# Editing a minibinder against phage tail protein E

Target, phage tail protein E: MTTAEQTQNAETIADPNVKTINFDYGFKRGETTIKEVTIRKPKTGALRGLTLADLLQLDVNAIAVLTPRITSPSMSQQDVYDLDPSDLTKIGKEIISFFVKTTDEDFQ

Starting binder: SEKAREELIELRALQGAAFYRVVREAGDTSERAIRTFDRFMISLIAAMEGVSEEAVRRVLEGNPRLRREVRREFLRYLRRFLERNPGKYGN

All structures and binding outcomes here are computed predictions, not measurements.

## L82A

What happens when Leu82, in the binder's fourth helix, is shortened to alanine?

Predicted binding is weaker than for the starting design, which stays on as the parent, the best design so far. Leu82 rests against the target's Val100 and Phe107, and with alanine the binder has no reliably predicted position. A methyl group is probably too short to reach these hydrophobic partners.

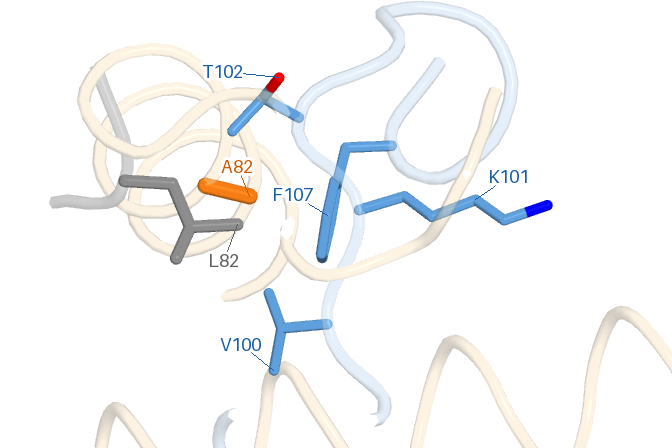
L82A laid onto the parent's pose, with the old side chain in gray, the new one in orange, and target residues Val100, Lys101, Thr102 and Phe107 in blue. Each close-up shows one of several predicted models, with close polar atoms joined by dashes; only those that persist from model to model count as bonds in the text.

## N91Q

Does it matter whether the binder's terminal loop ends in Asn91 or the longer glutamine?

The variant ranks about the same and is not kept. Asn91 has no consistent partner on the target, whereas glutamine reaches the target's Pro16. A polar side chain touching a loop may simply bury too little surface to count.

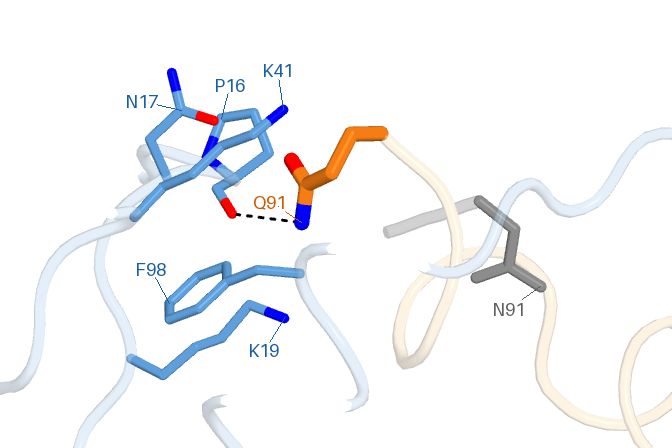
N91Q, with the parent laid onto the new pose, near target residues including Pro16, Asn17 and Lys19.

## Y20L

How does leucine compare with Tyr20 in the binder's first helix?

The predicted effect is neutral, so tyrosine stays. Tyr20 lies against the target's Asp106 and Phe107, while leucine retains only Phe107. The salt bridge from binder Arg79 to target Asp104 also disappears, suggesting that neither aspartate contact is essential.

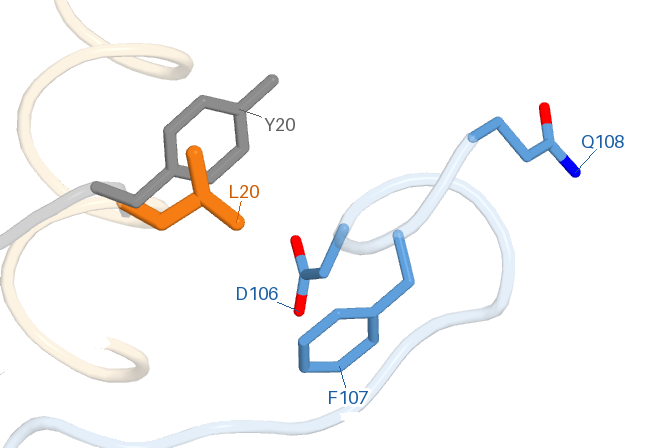
Y20L beside target residues Asp106, Phe107 and Gln108.

## F19V

What if Phe19, next door in the binder's first helix, becomes valine?

This variant ranks worse and is set aside. The phenylalanine ring covers Ala53 and Leu56 on a target helix, and with valine the modelled complex becomes uncertain. Valine is hydrophobic too, so the likely problem is its shorter reach, perhaps compounded by its lower preference for helices.

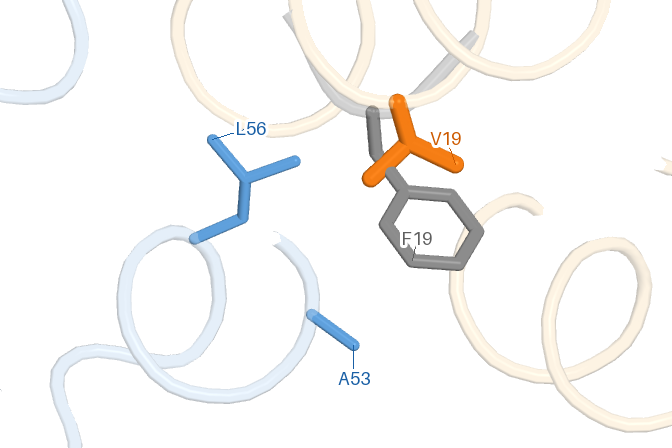
F19V with target residues Ala53 and Leu56.

## G90I

What comes of placing isoleucine at Gly90 in the binder's terminal loop?

Predicted binding is essentially unchanged, and glycine is retained. Gly90 only grazes the target's Ser97 and Val100, whereas isoleucine meets the target's Pro16 and Lys19. Elsewhere, binder Leu14 gains contact with target Ser97 and Val100, but binder Arg79 loses its salt bridge to target Asp104. These changes may cancel, or each may matter little.

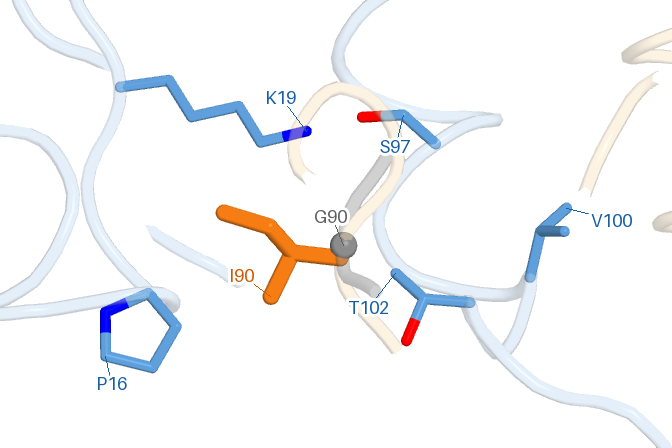
G90I among target residues Pro16, Lys19, Ser97, Val100 and Thr102.

## G87N

How does the binder respond to asparagine in place of Gly87 in its fourth helix?

It ranks level with the parent, which stays in place. Glycine brushes the target's Lys19, while asparagine finds no lasting contact, and binder Arg79 comes away from target Phe107. Position 87 seems peripheral to the interface.

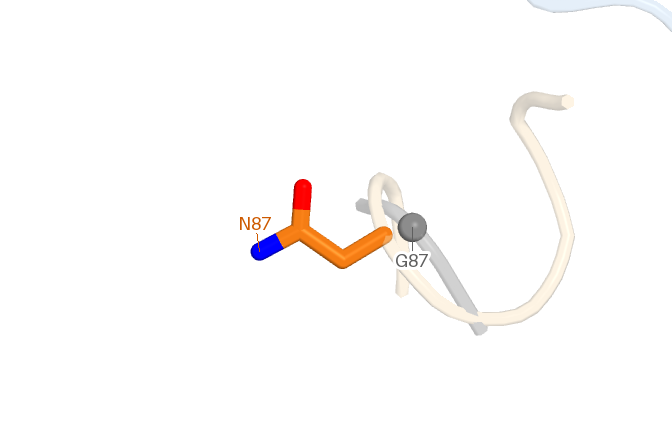
G87N, with no target residue close enough to be drawn.

## L14A

What does trimming Leu14 to alanine do in the binder's first helix?

The predicted effect is strongly negative, and the edit is dropped. Leu14 nestles against Lys93 and Ile96 on a target helix, and the alanine variant yields no dependable binding arrangement. Leucine suits both isoleucine and the hydrocarbon stem of lysine, so removing its branched end probably leaves a gap in the interface.

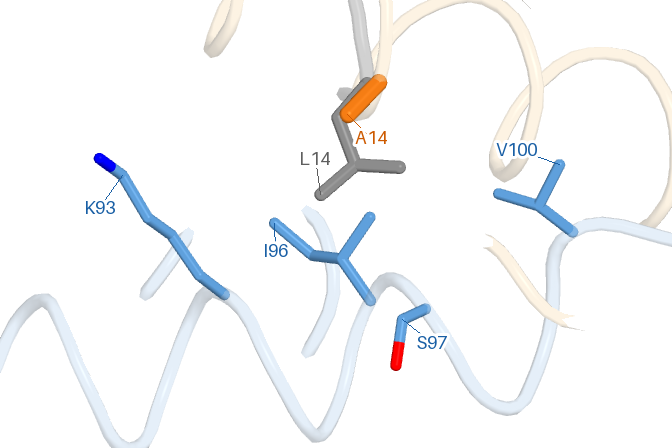
L14A facing target residues Lys93, Ile96, Ser97 and Val100.

## A18T

And if Ala18, a turn further along the same binder helix, becomes threonine?

Predicted binding is far weaker, so alanine remains. Ala18 sits against the target's Leu56, and with threonine the binder cannot be placed with confidence. The space may admit little more than a methyl group, leaving threonine to crowd a hydrophobic surface with its branch and polar hydroxyl.

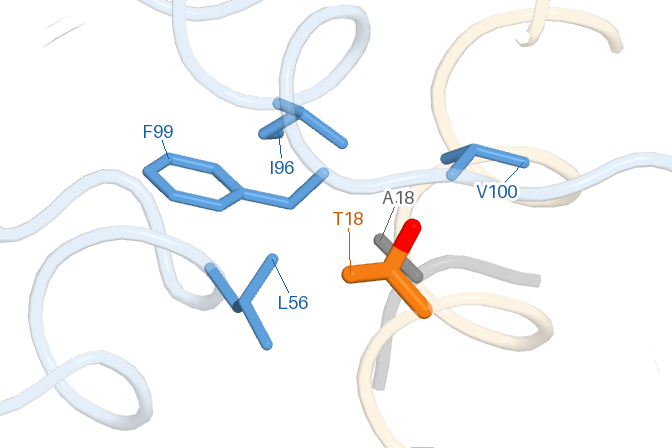
A18T with target residues Leu56, Ile96, Phe99 and Val100.

## E10F

What follows when Glu10, in the binder's first helix, trades its charge for a phenylalanine ring?

The variant ranks much like the parent and is not adopted. Glutamate both touches the target's Lys93 and forms a salt bridge with it. Phenylalanine keeps the contact without the charge pairing, and the bridge from binder Arg79 to target Asp104 also goes. Salt bridges often add little where water competes for the charges, which may apply here.

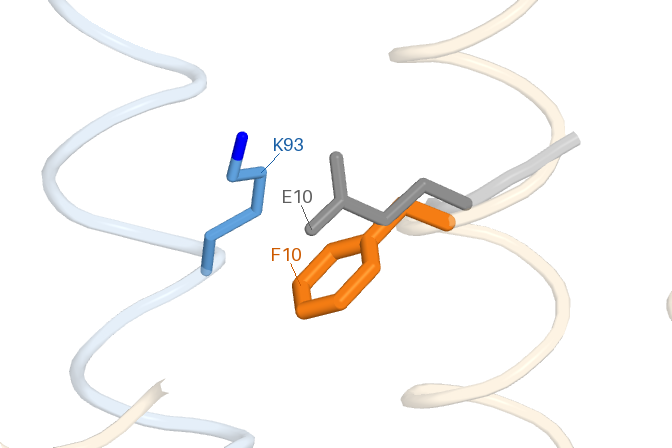
E10F next to target residue Lys93.

## F40D

How does aspartate fare in place of Phe40 in the binder's second helix?

It ranks far worse, and phenylalanine stays. The ring lies against the target's Gln57, whereas the aspartate variant has no trustworthy predicted placement. Although glutamine is polar, its methylene groups and flat amide can pack with an aromatic ring. Aspartate offers less surface and is costly to bury, which could explain the loss.

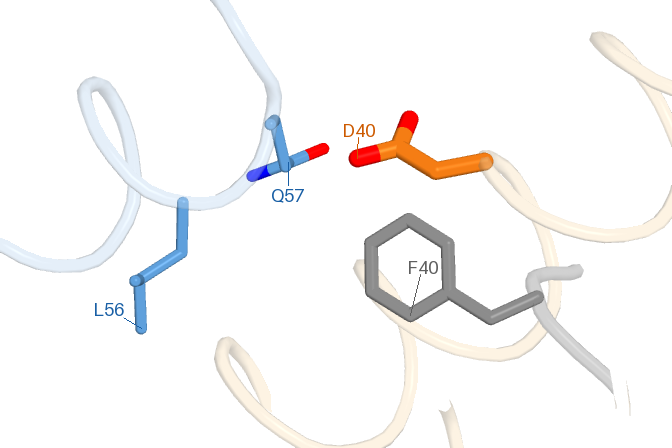
F40D laid onto the parent's pose, with target residues Leu56 and Gln57.

## E83H

What is the effect of histidine at Glu83 in the binder's fourth helix?

Predicted binding hardly moves, and the parent is unchanged. Glu83 holds its negative charge near the target's Asp104, which is also negative. Histidine removes that pairing but makes no stable contact of its own, so any repulsion is probably mild.

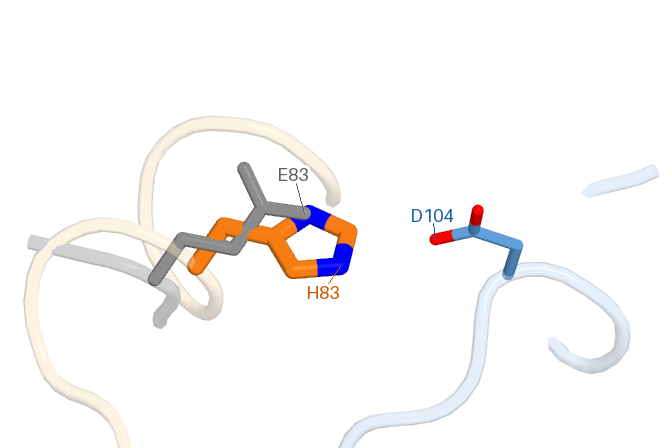
E83H near target residue Asp104.

## R39K

What happens when Arg39, in the binder's second helix, becomes the similarly charged lysine?

Predicted binding is stronger, and this variant becomes the parent. Arginine forms a hydrogen bond with the target's Gln57, which lysine only skims, and the salt bridge between binder Arg79 and target Asp104 is lost as well. The contacts do not explain the gain.

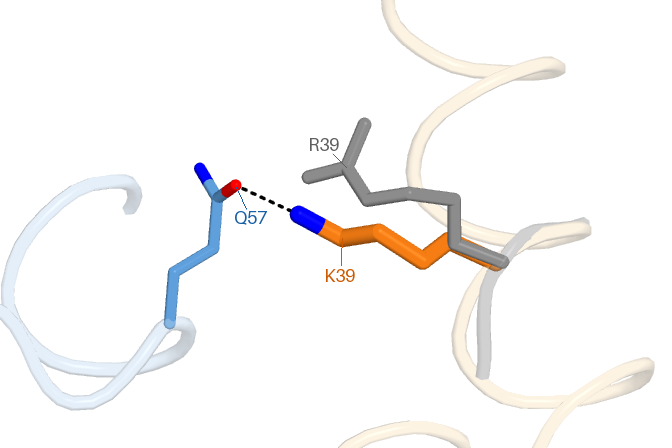
R39K beside target residue Gln57.

## L82R

With R39K in place, what does arginine do at Leu82 in the binder's fourth helix?

Its predicted effect is strongly negative, so leucine is kept. In this parent Leu82 leans on the target's Val100, and with arginine no convincing complex emerges. Alanine and arginine both rank worse here, which suggests that the site needs a side chain that is both sizeable and nonpolar.

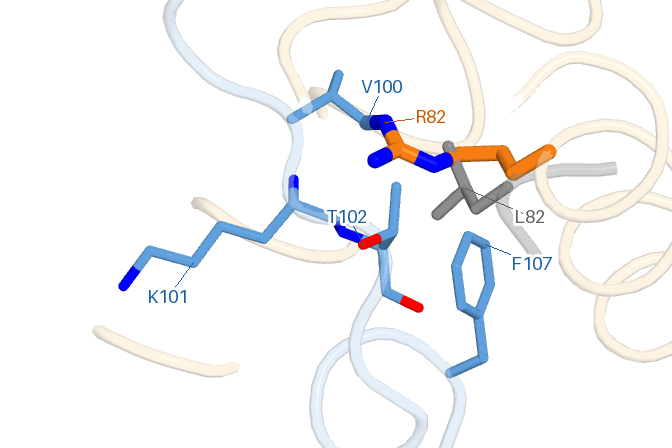
L82R with target residues Val100, Lys101, Thr102 and Phe107.

## K88W

What if tryptophan replaces Lys88 at the end of the binder's fourth helix?

The variant ranks worse and is not carried forward. Lys88 sits near the like charge of the target's Lys93, while tryptophan settles against the target's Ser97. Meanwhile, binder Gln15 loses contact with target Ile96, and binder Val22 with target Leu52. The bulky ring may shift the first helix's fit, costing more than the relief of repulsion returns.

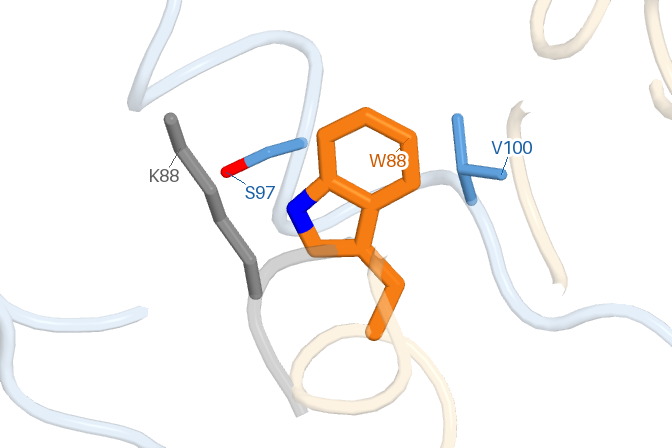
K88W, with the parent laid onto the new pose, near target residues Ser97 and Val100.

## T36I

How does isoleucine compare with Thr36 in the binder's second helix?

The predicted effect is positive, and T36I joins R39K in the parent. Both side chains press against the target's Gln57, so the partner is unchanged. Isoleucine keeps threonine's branching but replaces its hydroxyl with an ethyl group. It may cover Gln57 more fully, and it generally fits a helix better.

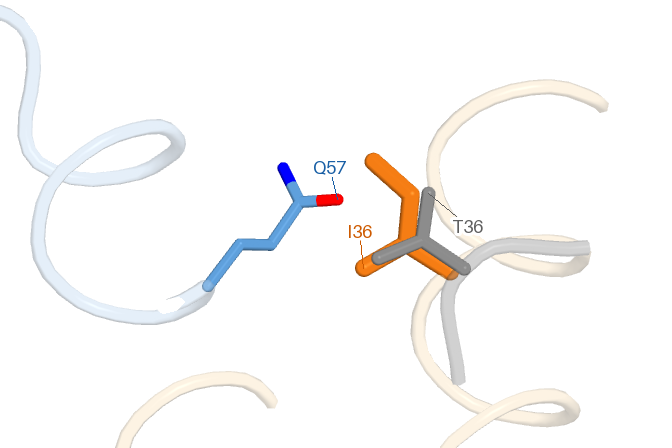
T36I alongside target residue Gln57.

## F19K

What does lysine do in place of Phe19 in the binder's first helix?

Predicted binding becomes far weaker, and the edit is discarded. Phenylalanine's packing against the target's Ala53 and Leu56 gives way to an uncertain complex. Lysine has length, but it would bring a charge to a nonpolar patch. Together with F19V, this points to a need for a large hydrophobic surface.

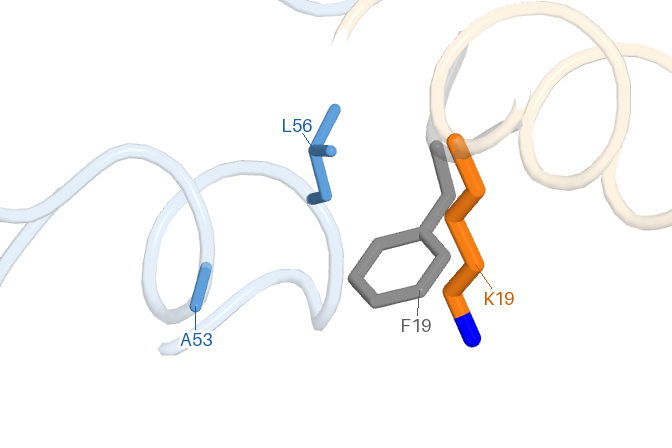
F19K facing target residues Ala53 and Leu56.

## P86A

What comes of changing Pro86, in the binder's fourth helix, to alanine?

The variant ranks better and becomes the parent, keeping R39K and T36I. Proline has no consistent target contact, whereas alanine rests against the target's Thr102. Proline also lacks the backbone hydrogen used in helical hydrogen bonding, so the gain could come from a more regular helix, the new contact or both.

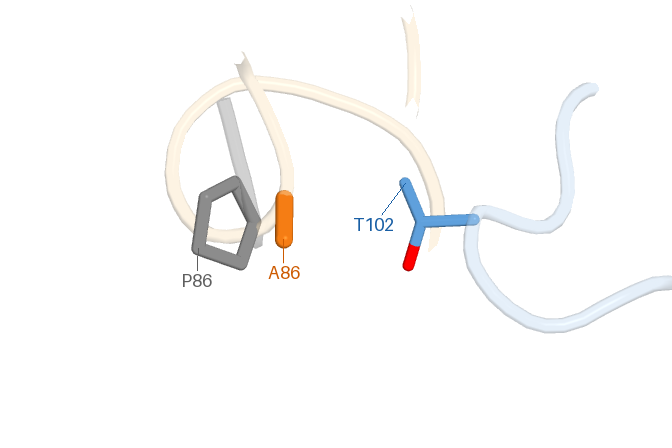
P86A next to target residue Thr102.

## G90L

How does leucine fare at Gly90 in the binder's terminal loop?

The predicted effect is negative, so glycine stays. Where glycine lightly touches the target's Ser97 and Val100, leucine packs against Val100 and Lys101. However, binder Ala17 loses target Phe107, and binder Arg24 loses both its packing with target Asp106 and its hydrogen bond to that residue's backbone. Since isoleucine is neutral in an earlier parent, the cause may be leucine's placement or the changed parent, rather than bulk alone.

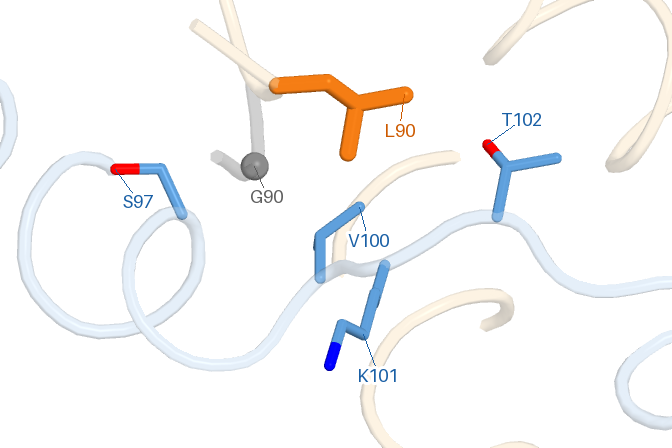
G90L among target residues Ser97, Val100, Lys101 and Thr102.

## Q15N

What happens when Gln15, in the binder's first helix, is shortened to asparagine?

This variant ranks far worse, and the parent stands. Gln15 forms a hydrogen bond to the backbone of the target's Leu56 and lies against its Leu58. With asparagine, the binder's position is no longer predicted reliably. The amide remains, but a side chain one methylene shorter probably cannot deliver it to the same backbone group.

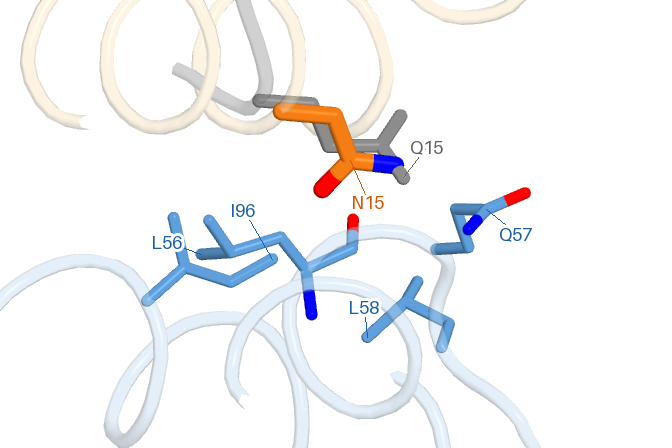
Q15N with target residues Leu56, Gln57, Leu58 and Ile96.

## The design with T36I, R39K and P86A

The best design overall carries these three edits, and its predicted binding is far stronger than that of the start, with a confidently modelled interface.

Final binder: SEKAREELIELRALQGAAFYRVVREAGDTSERAIRIFDKFMISLIAAMEGVSEEAVRRVLEGNPRLRREVRREFLRYLRRFLERNAGKYGN

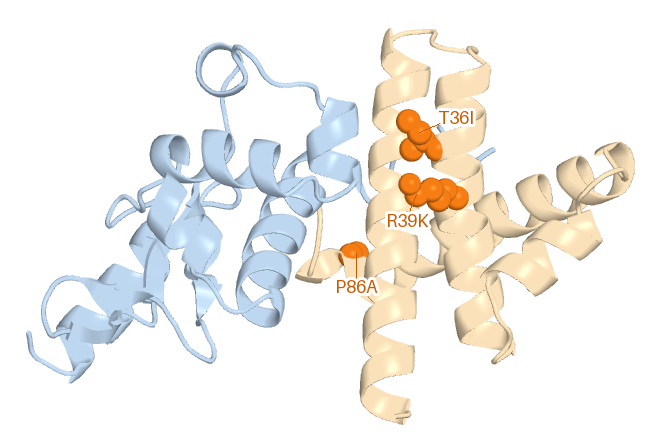
The whole final complex, with the target in pale blue, the binder in pale orange, and the side chains changed by T36I, R39K and P86A as orange spheres.

## What does this target want from a binder?

The predictions favor a closely fitted, largely hydrophobic face on the binder's first helix. That means leucine at 14 against target Lys93 and Ile96, a small alanine at 18 against target Leu56 and Phe99, and a large nonpolar ring at 19 over target Ala53 and Leu56. Among them, position 15 appears to need glutamine's reach to the backbone of target Leu56.

Around the target's Gln57, the predictions favor nonpolar packing from binder Ile36 and Phe40, with lysine preferred to arginine at 39. In the binder's fourth helix, they favor leucine at 82 against target Val100 and Phe107, and alanine over proline at 86 beside target Thr102.

The edits to avoid, on these predictions, are shrinking binder positions 14, 15, 19 or 82, enlarging 18, and putting charge at 19, 40 or 82. Larger side chains at 87, 88, 90 and 91 bring no predicted benefit and sometimes a cost, even when they add contacts. Salt bridges to the target's Lys93 and Asp104 appear dispensable, so the predictions put the size and shape of the packing side chains ahead of charge pairing.